A nanobody against Cas2, mutation by mutation

The target is the CRISPR-associated endoribonuclease Cas2 from Bacillota: MNVICVYDVDSAKCVKLMKVLRRYLFHVQDSVFQGVLTPKQFRVLQNELKELTSEKDSVIFYFTYNDKDLNTTSYGRAPEDRTIIM

The starting nanobody is: EVQLVESGGGLVQPGGSLRLSCTASGMDIDSFVFGWYRQAPGNQRELAATISSEGSTGYADSVKGRFTISRDKNTVYLQMNSLKPEDTAVYYCHLLLIFTKRNIEAYWGQGTQVTVSS

Modelled complex:
Amino acid sequence: MNVICVYDVDSAKCVKLMKVLRRYLFHVQDSVFQGVLTPKQFRVLQNELKELTSEKDSVIFYFTYNDKDLNTTSYGRAPEDRTIIM
Amino acid sequence: EVQLVESGGGLVQPGGSLRLSCTASGMDIDSFVFGWYRQAPGNQRELAATISSEGSTGYADSVKGRFTISRDKNTVYLQMNSLKPEDTAVYYCHLLLIFTKRNIEAYWGQGTQVTVSS
């Protein structure tokens, strides 16, 4: 599945969070990572990120199982704006 | 009305080279991220290379040292050298627009076939 991870966390957490993300995804710009994950890899990554974050942090995953559908999973300060693009 | 136009695919012998290009139009912002993904028959689509609006690049381990991503304004290129049969795939241009952390848009090109065969 194609995944885009966007986050807004306290600066003290950025280094640890980025180390976790770099094991699975490519850093593309400030607070943005992207790549392809299996469903198992996605669950493992989510669990690792949840251990590093709190309620006031925001982590947003935009993902698709195919190139036509875009779904979102978020925690902390959850987003409400998402666009589905083919 | 964002549009992505890909070109440069084809048939090449092992050890050969190809250069893919993709031109994006219709964006409302100047800052956007390009990527090249590829999908071989029966496999999951994978990210091969990415380049940020600031020029930062990333590569999959399978293509490091052989592929070079570059960009010129709204056009992204993938220079593919030392091609192997395992590079045979449909290559997709990918455009990522980040308006805010909570408002992103992603677009795919139609794909271009690259075939590496003797």

All structures here are predictions, and every effect on binding is computed from them rather than measured. Residues are numbered sequentially along each chain, without an antibody numbering scheme.

The site lies mostly on the target's strands. From the binder's CDR3, Leu96 and Ile104 cover target Ile4, while Lys101 and Arg102 hydrogen-bond through their backbones to target Tyr62. Binder Val33 and Thr50 meet target Val28. The framework joins in too: its Tyr37 and Gln44 lie against target Val36, its Leu47 against target Phe26, and its Arg45 forms a salt bridge with target Asp67.

1. Carrying V33A, Y59T, L96I and Y107D, the binder is predicted to be greatly impaired relative to the start. The variant cannot be placed reliably, so we have only the old contacts to go on. Alanine would offer target Val28 less surface, and isoleucine would reshape the contact with target Ile4. The start remains the running best.

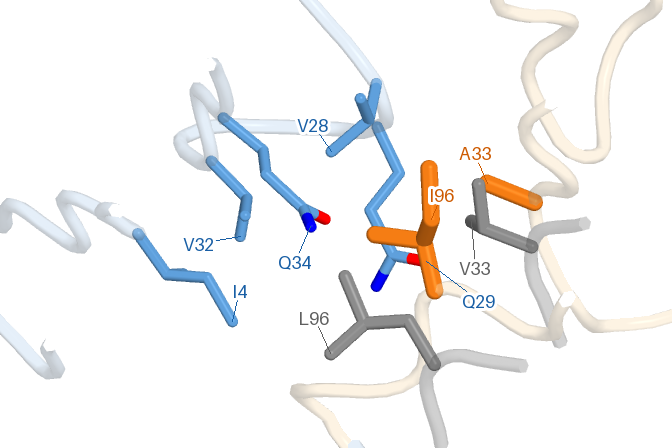
L96I and V33A near target Ile4, Val28 and Gln34, with old side chains in gray, new ones in orange and target residues in blue. Each close-up shows one of several predicted models, with close polar atoms joined by dashes; a bond that most other predictions lack is treated as absent in the text.

2. T100N, N103G and Y107S are expected to render the binder far less potent. Binder Thr100 and Asn103 only graze target Asp81 and Tyr62, respectively, and binder Tyr107 has no lasting partner, so contacts explain little. No convincing pose emerges; perhaps glycine loosens CDR3.

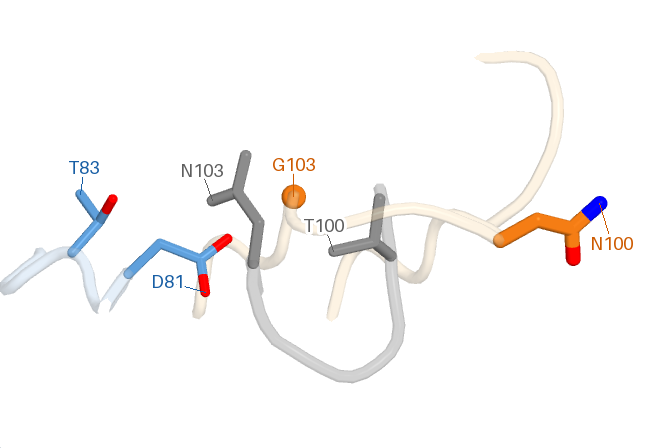
N103G and T100N overlaid on the earlier pose, with target Asp81 and Thr83.

3. Here's what S52M, R102Y and E105L do in the model: they lower affinity. Of the residues replaced, only Arg102 is well engaged, resting against target Pro79 and bonding through its backbone to target Tyr62. The new pose is uncertain, so I can't assign blame.

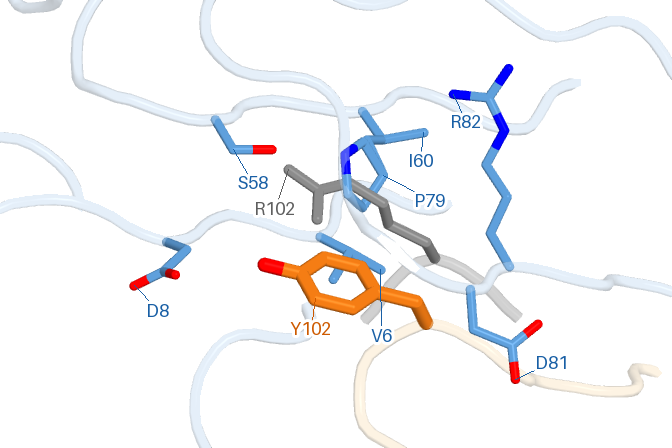
R102Y among target Ser58, Ile60 and Pro79.

4. The E105Y, A106G, Y107R variant is predicted to bind much worse. This stretch hardly meets Cas2, apart from binder Ala106 brushing target Ile4, yet the variant has no dependable placement. Direct contacts don't account for that, though these residues may support the shape of CDR3.

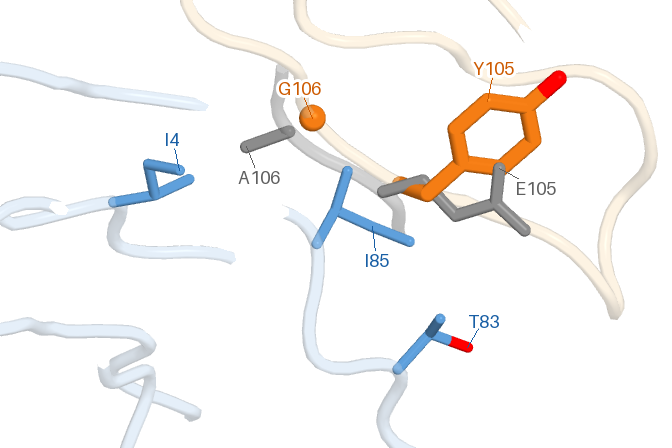
E105Y and A106G superposed on the earlier pose, with target Ile4, Thr83 and Ile85.

5. As far as predicted binding goes, S56M is beneficial. Serine at this CDR2 position has no stable contact, whereas the longer, flexible methionine reaches target His27, whose ring offers a plausible surface for a thioether. Binder Ser31 and Tyr37 also gain hydrogen bonds to target Gln29 and Gln34, respectively, while binder Ile98 and Trp108 lose some packing. This mutation comes alone, so it earns the credit, and the variant becomes the running best.

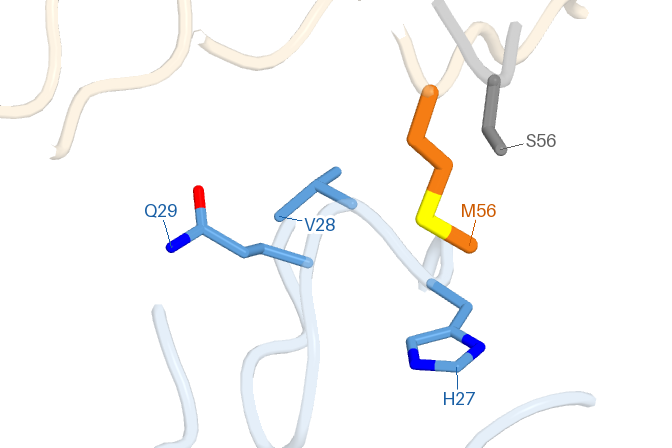
S56M beside target His27, Val28 and Gln29.

6. With V33L, L96I, I98G and R102S, modelled binding falls far below the running best. Binder Leu33 still meets target Val28, but binder Ile96 scarcely reaches target Ile4, and serine at 102 gives up arginine's contacts with target Ile60, Tyr62 and Pro79. The pose shifts, bringing binder Phe99 onto target Ile4, Val6 and Val32, which apparently fails to compensate.

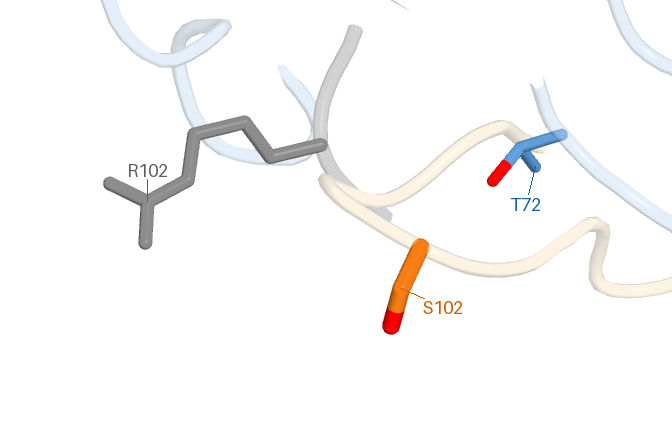
R102S near target Thr72, with the old binder laid onto the new pose.

7. L96E, I104F and A106R are predicted to leave the binder much less potent. Binder Leu96 and Ile104 share target Ile4, and the latter also touches target Tyr62 and Leu70. The new pose is unreliable, but burying a carboxylate in this greasy patch should be costly, and phenylalanine may crowd it.

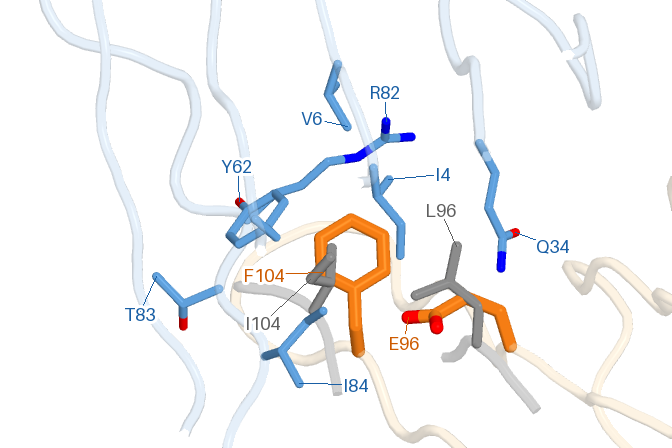
I104F and L96E with target Ile4, Val6, Gln34 and Tyr62.

8. Here's what S52Y, Y59I, H94L and R102K do: they sharply lower computed affinity. Binder Ser52 sits against target Gln29, where tyrosine may not fit, and lysine may not reproduce the packing of binder Arg102 against target Ile60 and Pro79. Without a trustworthy pose, both ideas remain guesses.

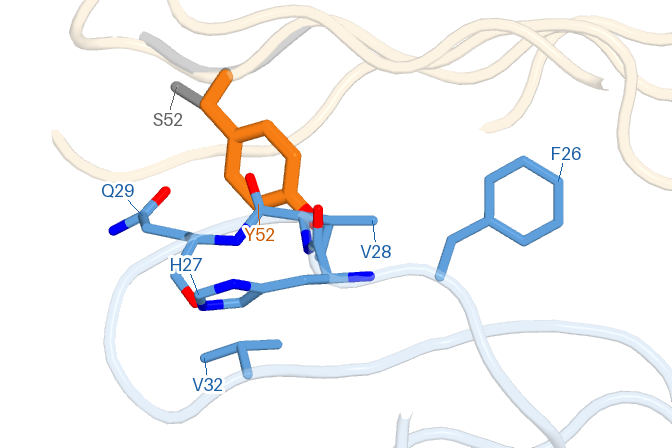
S52Y overlaid on the earlier pose, with target His27, Val28 and Gln29.

9. The T50Q, H94T, L96Y variant is expected to bind far worse. Binder Thr50 and Leu96 fit against target Val28 and Ile4, respectively, and both give way to longer side chains with polar tips. That could spoil two compact nonpolar contacts, although the model settles on no clear arrangement.

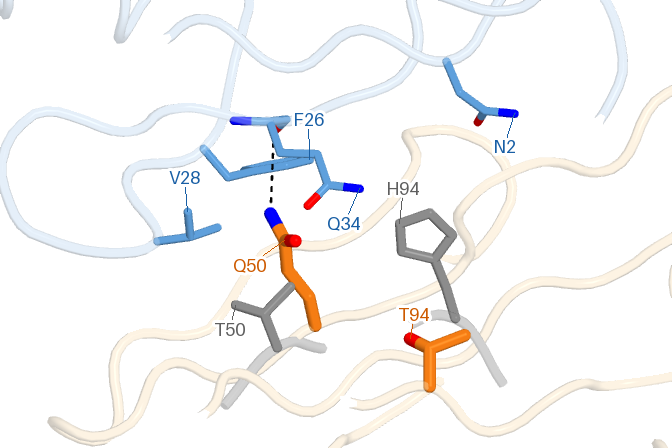
T50Q and H94T near target Asn2, Phe26, Val28 and Gln34.

10. For predicted binding, the combination S31N, K101I, R102Y and I104V is roughly neutral. Binder Asn31 keeps the hydrogen bond to target Gln29. Isoleucine at 101 loses lysine's bond to the backbone of target Tyr7 but lies against target Val6 and Ile60, and tyrosine at 102 adds a hydrogen bond to target Ser58. The shorter valine at 104, however, lets go of target Ile4 and Leu70. Gains and losses may cancel, and nothing is carried forward.

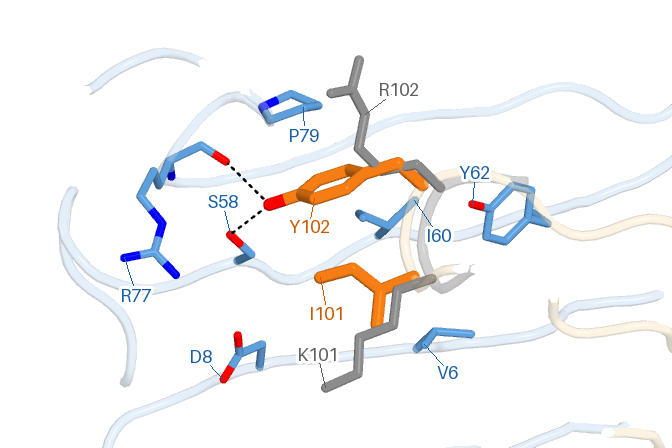
K101I and R102Y with target Val6, Ser58, Ile60 and Tyr62.

11. Carrying V33I, R102N and I104L, the binder is predicted to be impaired. Asparagine at 102 leaves target Ile60 and Tyr62 for target Asp81 and Thr83, and leucine at 104 retains only target Tyr62. The framework also slips off target Val36. I suspect the new polar contacts are a poor trade for hydrophobic cover on the strands.

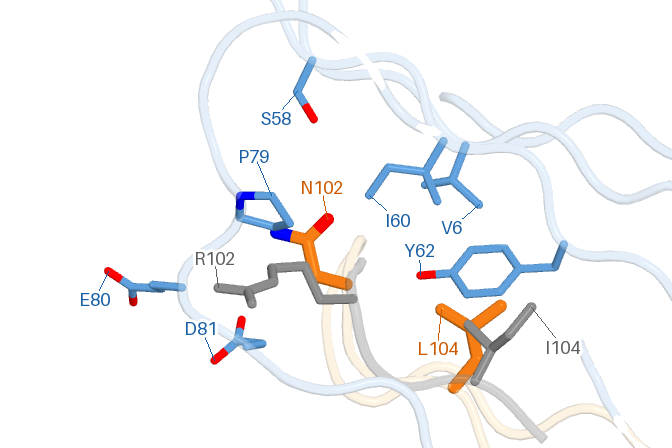
R102N and I104L near target Ile60, Tyr62, Pro79 and Asp81.

12. S52Q, M56S, H94S and A106V are expected to make the binder less potent. Binder Gln52 gains a hydrogen bond to the backbone of target Val28, and binder Val106 reaches target Ile4, but restoring serine at 56 abandons target His27. Given round 5, that reversal is the likeliest cause.

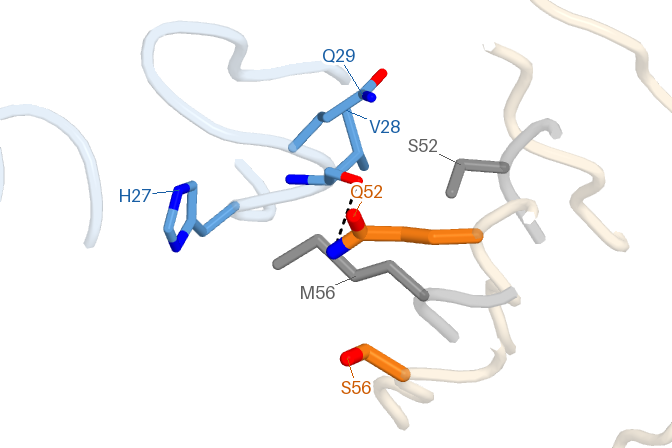
S52Q and M56S beside target His27, Val28 and Gln29.

13. Here's what K101I, R102Y and A106L do: they raise predicted affinity. Binder Ile101 again covers target Val6 and Ile60, a natural match of aliphatic side chains. Binder Tyr102 bonds to target Ser58 and lies along target Ile60, Pro79 and Glu80, and both positions keep their backbone bonds to target Tyr62. Unlike in round 10, binder Ile104 is retained and the new Leu106 reaches target Ile4, which may explain the difference, though no mutation is isolated. All three join Met56 in the running best.

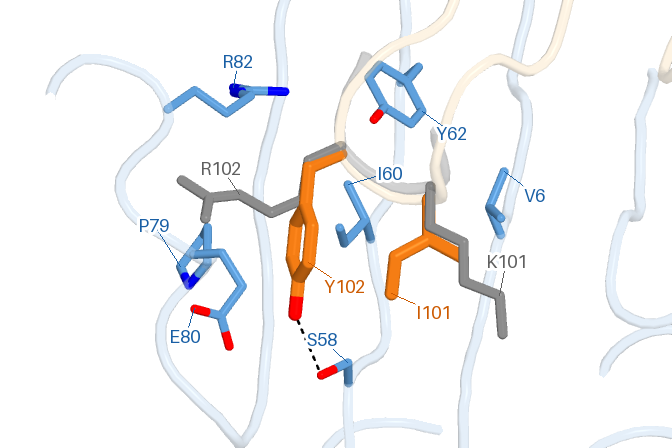
R102Y and K101I among target Val6, Ser58, Ile60 and Pro79.

14. The S52K, S53G, Y102W, L106Q variant is modelled as binding much worse. Both binder serines engage target Gln29 in the running best. Tryptophan lacks tyrosine's hydroxyl, the likely partner of target Ser58, and glutamine is a polar substitute beside target Ile4. Any of these could matter, and no credible pose helps us choose.

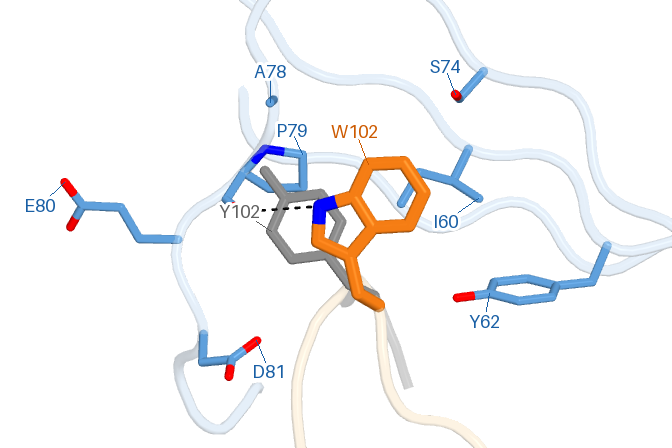
Y102W with target Ile60, Tyr62, Pro79 and Glu80.

15. As far as computed binding goes, S31K, E54K, L96H and Y102D are strongly detrimental. Both lysines lose contact with target Gln29, and aspartate at 102 keeps only target Pro79. Binder His96 gains a hydrogen bond to target Gln34, but binder Met56 leaves target His27 and binder Ile104 leaves target Ile4 and Leu70. Losses across all three CDRs seem to outweigh the scattered gains.

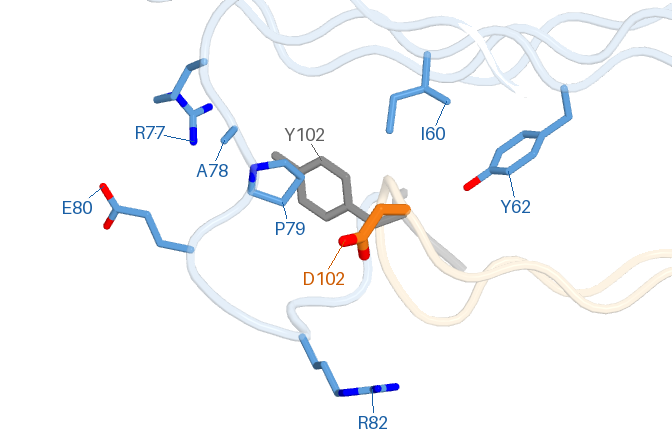
Y102D near target Ile60, Tyr62, Arg77 and Pro79.

16. With H94R, I101G, Y102R and L106V, the binder is predicted to be severely impaired. Glycine removes the side chain covering target Val6 and Ile60, while the arginines replace the hydrogen-bond partners of target Gln34 and Ser58. The pose is unresolved, but since earlier running bests accommodate arginine at 102, I doubt it is the whole explanation.

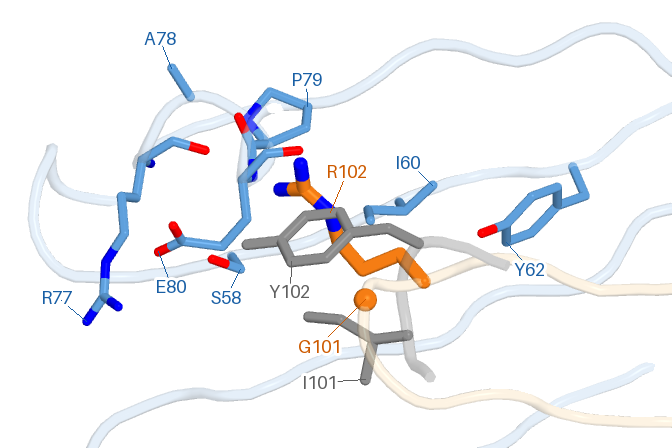
Y102R and I101G superposed on the earlier pose, with target Ser58, Ile60 and Tyr62.

17. F32M, T50V and L96G are expected to render the binder far less potent. Valine is about the size of the threonine beside target Val28, whereas glycine strips away the leucine against target Ile4. The latter looks more disruptive, though there is no reliable pose to check.

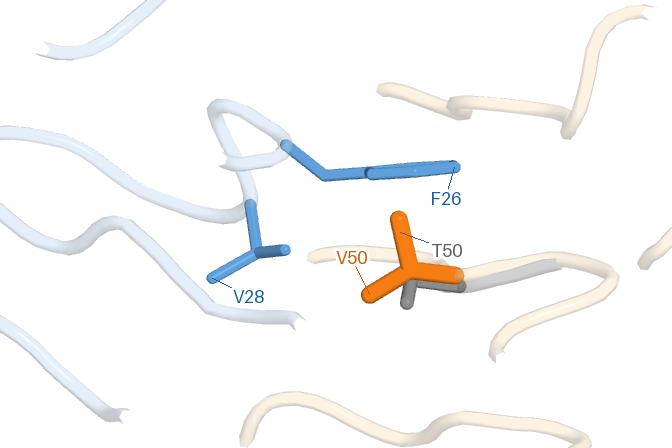
T50V overlaid on the earlier pose, with target Phe26 and Val28.

18. Here's what F32L does alone: it lowers modelled affinity. Either side chain at this CDR1 position only skims target Gln29, so direct contact doesn't explain it. Binder Ser52 loses its packing against that same glutamine, suggesting that the phenylalanine helps position neighbouring loops.

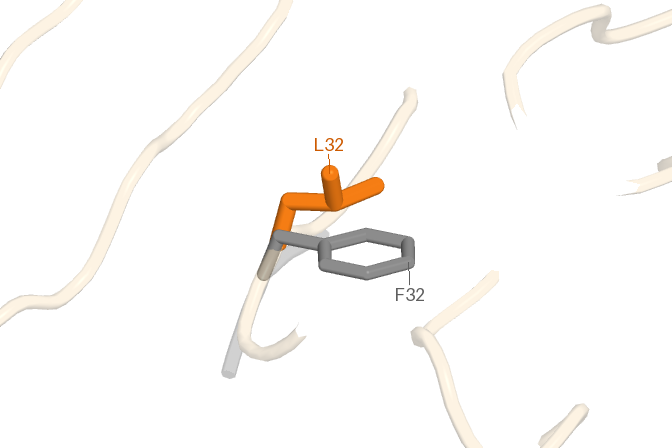
F32L, with no target residue near enough to be drawn.

19. The S31N, E54D, G58T, E105K variant is predicted to bind better. In CDR2, Gly58 hardly reaches target Phe26, but threonine sits against it and hydrogen-bonds to the backbone of target His27, a good use of a side chain with both a methyl and a hydroxyl. Binder Asn31 keeps its bond to target Gln29, binder Asp54 draws back from that residue, and binder position 105 still has no regular partner. G58T is the most plausible contributor, though untested alone, and all four are kept.

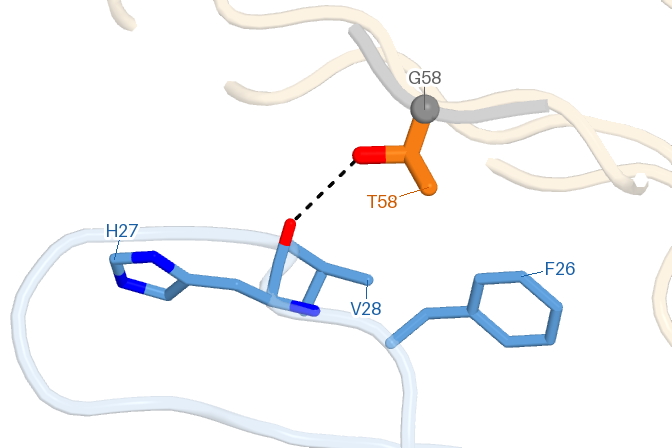
G58T beside target Phe26, His27 and Val28.

The best design overall comes from round 19 and is predicted to bind far better than the start, with a confidently modelled interface. It carries S31N, E54D, S56M, G58T, K101I, R102Y, E105K and A106L.

Its sequence is: EVQLVESGGGLVQPGGSLRLSCTASGMDIDNFVFGWYRQAPGNQRELAATISSDGMTTYADSVKGRFTISRDKNTVYLQMNSLKPEDTAVYYCHLLLIFTIYNIKLYWGQGTQVTVSS

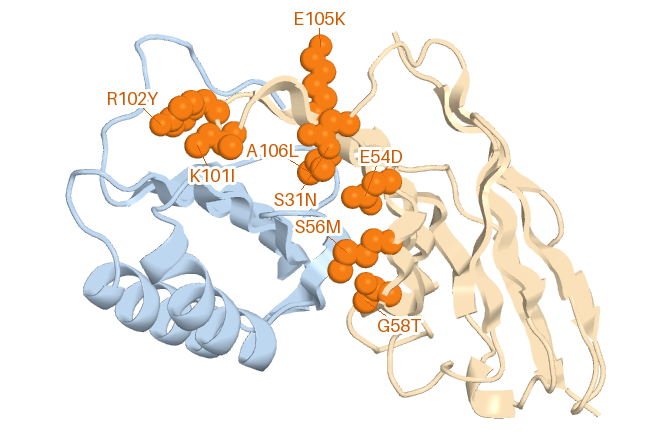
The final complex, with the target in pale blue, the binder in pale orange and side chains that differ from the start as orange spheres.

The predictions favor a CDR3 that covers the hydrophobic face of the target's strands. That means binder Leu96, Ile104 and Leu106 around target Ile4, binder Ile98 on target Val32, and binder Ile101 over target Val6 and Ile60. In that setting, tyrosine suits binder position 102, packing against target Ile60 and Pro79 while bonding to target Ser58. The backbone of binder residues 101 to 103 should stay within hydrogen-bonding reach of target Tyr62.

Along target Phe26 to Gln29, they favor mixed chemistry from the binder: methionine at 56, threonine at 58, compact side chains at 33 and 50, and small polar ones at 31, 52 and 53 around the glutamine. They also favor keeping binder Phe32, despite its slight contact, and the best design retains the framework contacts of Tyr37, Gln44, Arg45, Leu47 and Trp108.

The warnings come mostly from combined mutations, so they are less certain. Every variant that replaces binder Leu96 or Tyr107, or puts glycine into CDR3, is predicted to bind far worse. Those that enlarge binder Ser52, replace binder His94 or put a small polar residue at 102 also fall behind. Above all, the predictions favor adding hydrogen bonds while leaving the hydrophobic packing intact.